# Fitting a minibinder to ribonuclease H

How can one small protein satisfy a surface where aromatic rings, neutral amides and charged groups lie side by side? The rings tend to favor burial, while the polar groups need new partners for any water they lose. This was the problem that a site on ribonuclease H from Nitrosomonas eutropha posed for a helical binder of 72 residues.

Target sequence: MQLKSDMKRVEIFTDGACKGNPGPGGWGVCLHFNGETREFFGGEPVTTNNRMELLAAIRALQELESLEDNGQQHLQVQLHTDSQYVQKGISEWIHGWKKRGWRTADKKPVKNEALWRELDDLSQRHQVEWFWVRGHNGHAGNERADRLANQGVESVLSKKAD

Starting binder: SPLAELIASTYGEYRDRLVAFARKHKETVSVTTVIADFFAELFDDFDGVLSDDDLSGIEELLAADARAVYAQ

Here is the predicted structure of the unmutated complex.
């Protein structure tokens, strides 16, 4: 186990948004590392809120690979989400899915399997501490991620106008 | 209210399916697996329709129903 004095802390806030189910959606990430802030967003023209919440977390954890200095340092990740779907999946549901080869007990494919597998793989590569936050509670990082997710939605809608 | 009716009907439908499945499979499938699968389906099916707080309320009731079947 690596000593804590060699770990660098990353604080991440994620959010997803979607107009309808299905409908245009967006995701947003606000990442604080080394006194700097990185902000990302994206969108999909036909998606769901749960898919956008998963994708926000995935994109946030993917960014960490650019911060690891060629794999020479471990990151202590504090990931904030207001998605109970993401929290329950990664902390509770995923264990059974992995044991059964990503099928339900009724032998049906797990919904959003590809996203869940990617999130699980990324979360195992990093020391991720998940923080469940209530949405719109006044936290600056949560509010920033929400605005970024909505920017993602708007970017999808403006591209349709082109 | 229309919301209260939707919550009640959603719970009733999921409860009936969950109890039937649990009774059929409790010798080979753990209660934890049944709960996980039904709750994931619930959260997927009602994404954008019911709030997370309402879904969690239904989840609590379903967990109790599942455990009651397994206690037999």

Each round made one replacement in the incumbent, meaning the best design up to that point. All structures and shifts in binding came from computation, and none from experiment.

## The loop after helix 2

The first round tried Asp47Tyr. The binder's Asp47 lay against target Asn49 and Asn50, hydrogen bonding to both backbones and to the Asn50 side chain, while its own backbone bonded to target Asn21. The predicted affinity conferred by Asp47Tyr trailed that of the incumbent by a wide margin. The variant could not be placed reliably on the target, so there were no new contacts to interpret. A bulky ring was presumably a poor substitute for a compact hydrogen bond acceptor.

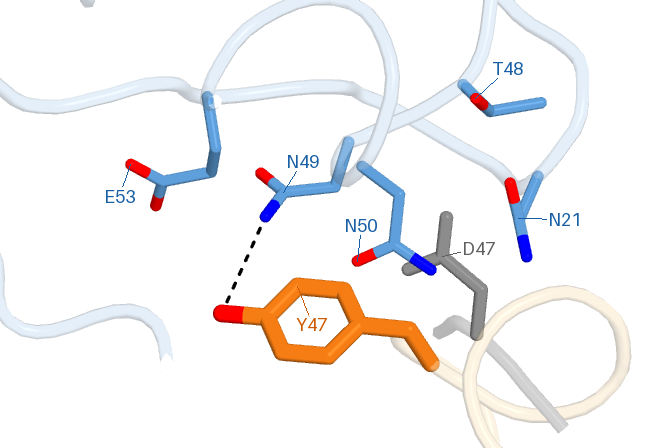
Asp47Tyr is shown with the old side chain in gray, the new one in orange, and target residues including Asn21, Asn49 and Asn50 in blue. The close-ups each come from a single predicted structure, whose polar contacts are dashed; the text goes by what most predictions agree on, which may be fewer bonds.

Asp47Gln offered the same target asparagines a longer, neutral side chain. Swapped into the incumbent, it severely impaired modelled binding. Gln47 still touched target Asn50 but made none of the aspartate's hydrogen bonds. Binder Asp44 and Asp45 picked up backbone bonds to target Asn50 and Asn21, respectively, while some packing against target Trp93 and Gln84 disappeared. Polarity alone was apparently insufficient, and Asp47 stayed.

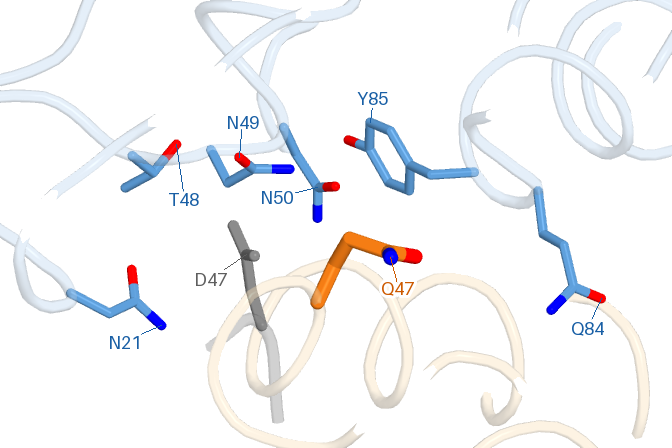
Asp47Gln is shown with target Asn21, Thr48, Asn49, Asn50, Gln84 and Tyr85.

## The aromatic face of helix 2

Phe43Gln replaced a binder ring that rested among target Gln84, Tyr85, Lys88 and Trp93, at a position whose backbone bonded to target Asn50. For this variant, predicted binding persisted roughly unchanged, and the incumbent stood. Gln43 kept the backbone bond and the contacts with Tyr85 and Trp93, though it no longer reached Gln84 or Lys88. A ring therefore seemed dispensable for this level of binding.

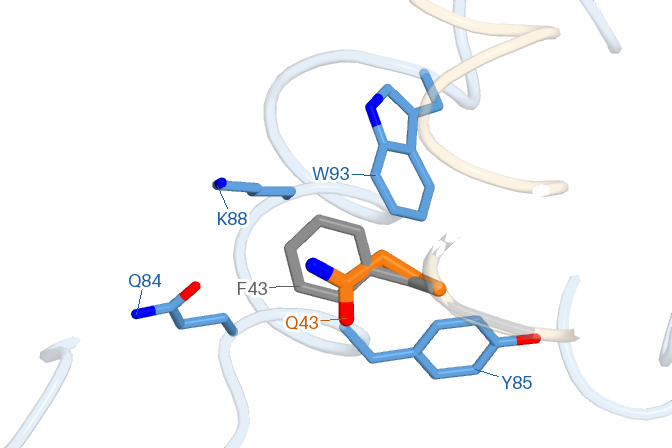
Phe43Gln is shown among target Gln84, Tyr85, Lys88 and Trp93.

Phe43Tyr added a hydroxyl to the same ring, among the same neighbors. This variant was computed to be a better binder than the incumbent, and took its place. Tyr43 preserved the phenylalanine's contacts and added a hydrogen bond to target Gln84, although a salt bridge between binder Asp45 and target Lys111 was lost. The new bond may have helped by giving an amide at the ring's edge a polar partner.

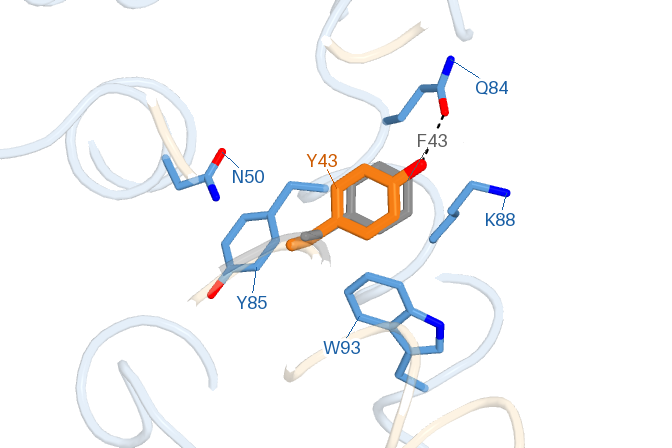
Phe43Tyr is shown with target Asn50, Gln84, Tyr85, Lys88 and Trp93.

One helical turn away, Phe39Gly removed a binder side chain that leaned on target Trp93. The replacement was predicted to leave the binder holding the target more tightly, and it was carried forward alongside Tyr43. Gly39 only grazed Trp93. The contacts did not explain the gain, particularly since glycine usually destabilizes a helix. Relief of crowding near the tryptophan was one untested possibility.

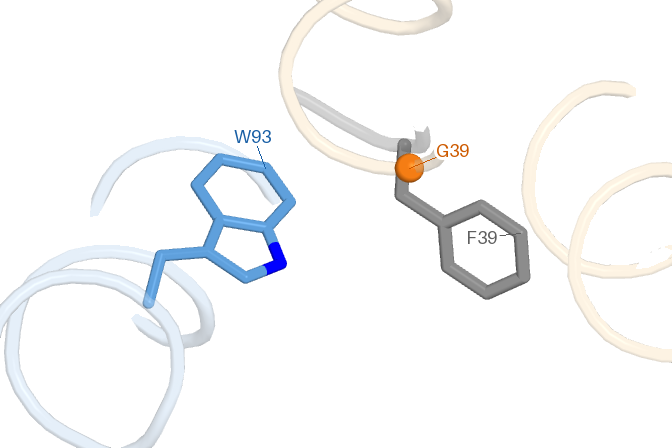
Phe39Gly is shown beside target Trp93.

With Gly39 in place, Tyr43Phe took away the hydroxyl that bonded to target Gln84. Set against the incumbent, its predicted binding was about equivalent, and Tyr43 was retained. Phe43 kept the ring contacts, and binder Asp53 and Ser56 now bonded to Gln84, while binder Asp47 lost a bond to target Asn50. The substitute partners for Gln84 may have compensated, so the hydroxyl's value seemed to depend on the surrounding sequence.

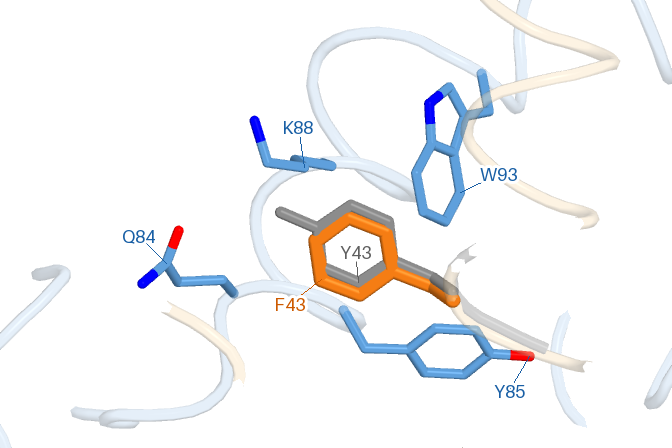
Tyr43Phe is shown among target Gln84, Tyr85, Lys88 and Trp93.

## Aspartates in and around the loop

Asp47Asn kept the shape but removed the charge of a binder residue that, in this incumbent, hydrogen bonded to target Asn21 and Asn50. The computed affinity conferred by Asp47Asn fell below that of the incumbent. Asn47 kept much of the network, including the bonds to Asn50, and also bonded to the backbone of target Asn49. The penalty was milder than those seen earlier for glutamine and tyrosine. Together, these results suggested that a short side chain fitted best, and that a carboxylate accepted hydrogen bonds here more strongly than an amide.

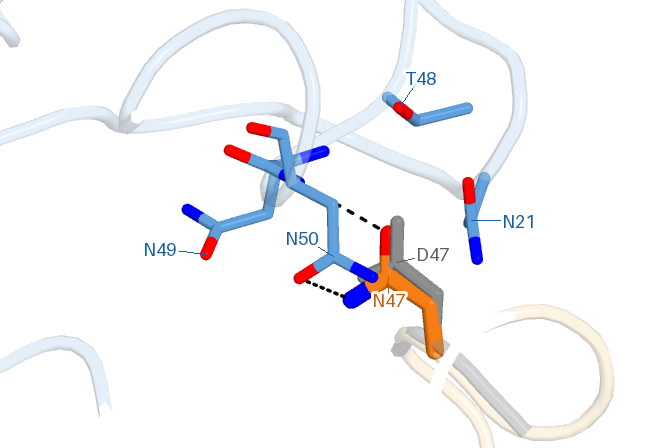
Asp47Asn is shown with target Asn21, Thr48, Asn49 and Asn50.

Asp52Asn made the same chemical change in helix 3, where binder Asp52 touched target Gln84 and bonded to its backbone. Introduced into the incumbent, it impaired predicted binding and was dropped. Asn52 still touched Gln84 but bonded to the backbone of target Asp82 instead. A backbone NH near the start of a helix is a good partner for a carboxylate, and the amide's alternative bond was plausibly worth less.

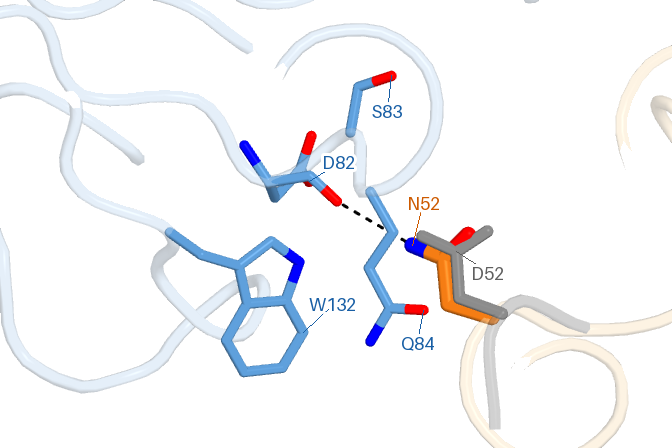
Asp52Asn is shown with target Asp82, Ser83, Gln84 and Trp132.

Asp44Tyr altered a helix 2 residue that hydrogen bonded to target Tyr85 and lay against both it and target Lys111. For this variant, modelled binding stayed about the same, so Asp44 remained. Tyr44 left Tyr85 and settled against target Lys111 and Asn112, while binder Asp47 gained contacts with target Asn21 and Asn49. The new interactions probably offset those given up.

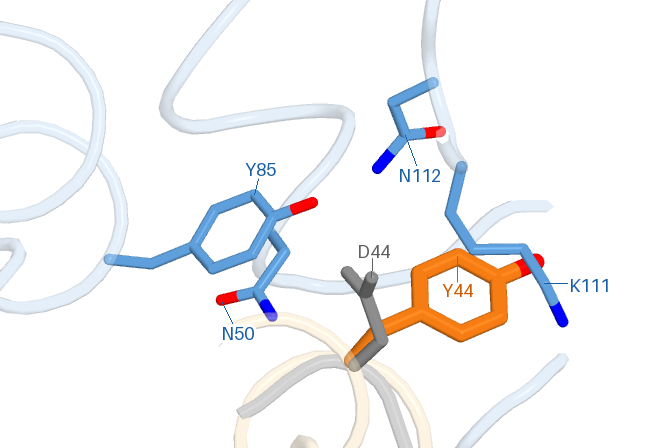
Asp44Tyr is shown with target Asn50, Tyr85, Lys111 and Asn112.

## Around target Lys88

Ser56His enlarged a helix 3 residue that only brushed target Gln84 in the incumbent. The variant was predicted to be about as good a binder as the incumbent, and was not adopted. His56 formed a hydrogen bond to target Lys88. Such a bond may do little more than replace one that the lysine would otherwise make with water.

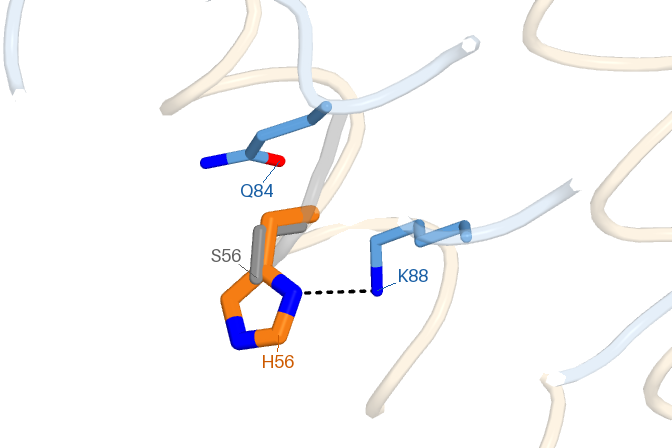
Ser56His is shown near target Gln84 and Lys88.

Tyr43Trp put a larger ring where binder Tyr43 bonded to target Gln84 and nestled against target Tyr85, Lys88 and Trp93. It was expected to leave the binder holding the target less tightly, and tyrosine stayed. Trp43 touched the same residues but lacked the Gln84 bond. That loss alone was an unlikely explanation, because phenylalanine also lacked the bond and had matched this incumbent. More likely, the bulkier indole fitted the space less comfortably.

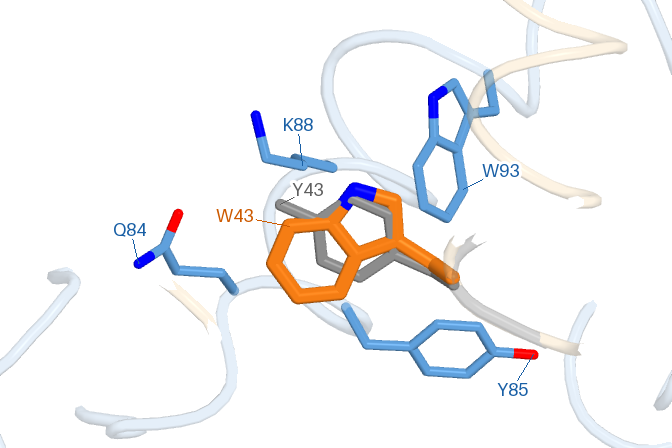
Tyr43Trp is shown among target Gln84, Tyr85, Lys88 and Trp93.

Glu59Lys reversed a charge in helix 3, where binder Glu59 formed a salt bridge with target Lys88 but also sat near the negative charge of target Glu92. Compared with the incumbent, computed binding was essentially equivalent, and Glu59 was kept. Lys59 still lay along Lys88 and now bridged to Glu92. With opposite target charges so close together, either binder residue probably met a mixture of attraction and repulsion.

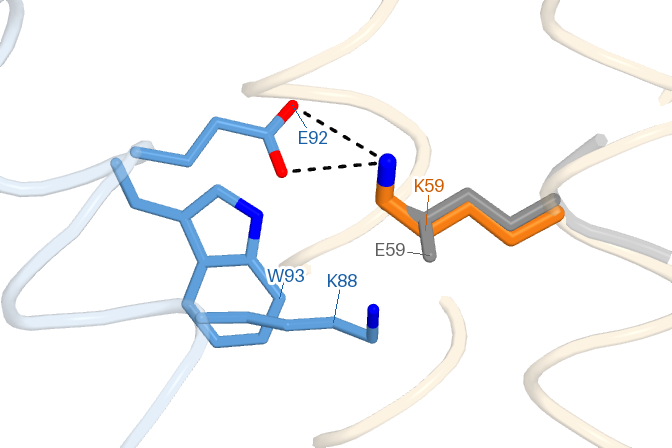
Glu59Lys is shown with target Lys88, Glu92 and Trp93.

## Helix 1 and the facing target loop

Phe21Arg replaced a binder ring that covered target Ala105 and Asp106. The predicted affinity conferred by Phe21Arg trailed that of the incumbent, which kept its phenylalanine. Arg21 formed a salt bridge with Asp106 but lost touch with Ala105. Binder Lys24 and His25 also gained polar contacts with Asp106, and His25 reached Ala105. These additions apparently could not repay the loss of the ring's nonpolar packing, perhaps because charged groups are costly to strip of water.

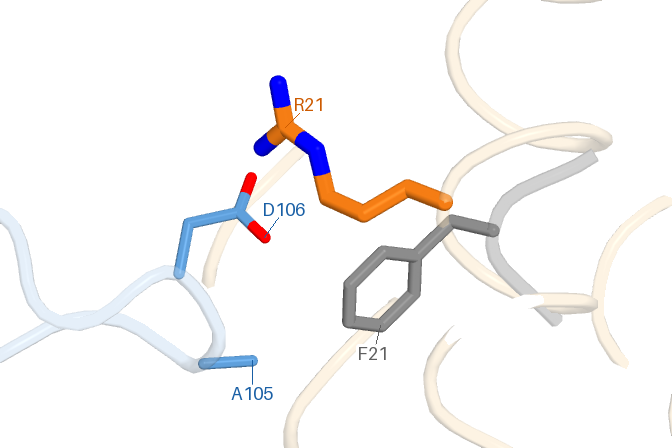
Phe21Arg is shown beside target Ala105 and Asp106.

## Helix 2 beside target Trp93

Ala36Tyr placed a ring where the binder had met target Trp93 with only a methyl group. Swapped into the incumbent, it boosted predicted binding and was kept. Tyr36 lay against target Glu92 as well as Trp93, so the gain plausibly came from covering more of that target helix.

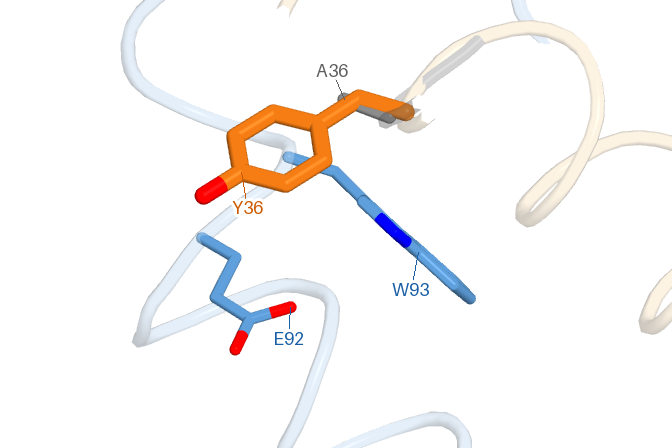
Ala36Tyr is shown beside target Glu92 and Trp93.

## The interface as a whole

The best design overall carried Ala36Tyr/Phe39Gly/Phe43Tyr and was predicted to bind far better than the starting binder.

Final binder: SPLAELIASTYGEYRDRLVAFARKHKETVSVTTVIYDFGAELYDDFDGVLSDDDLSGIEELLAADARAVYAQ

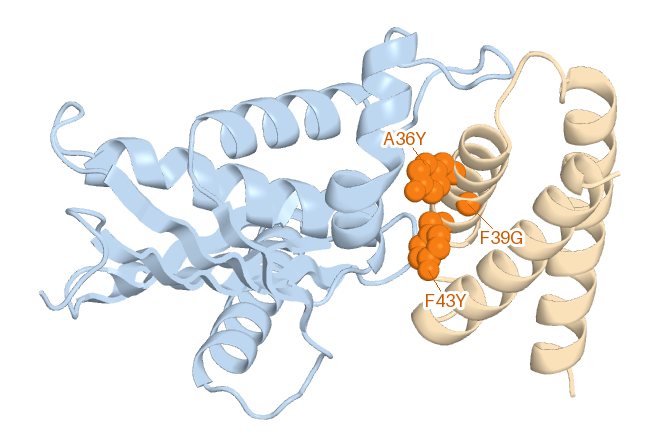
The final complex is shown with the target in pale blue, the binder in pale orange, and the side chains that differ from the start as orange spheres.

The predictions favored a binder that paired short acidic side chains with carefully placed rings. Binder position 47 was the most sensitive of those tested, and called for aspartate against target Asn21, Thr48 and Asn50. Aspartate also outperformed asparagine at binder position 52, beside target Gln84.

On helix 2, the predictions favored tyrosine at position 36 and glycine over phenylalanine at 39. Position 43 suited tyrosine, although phenylalanine did about as well once Gly39 was present. On helix 1, phenylalanine was preferred to arginine at 21. Binder Asp37, bridging to target Arg100, and binder Ala40, against target Trp93 and Trp97, also belonged to the interface but were never varied. Binder positions 44, 56 and 59 each tolerated the one alternative tried.

The changes to avoid, according to the predictions, were enlarging binder Asp47, neutralizing it or Asp52, putting tryptophan at position 43, and trading the ring at position 21 for a salt bridge.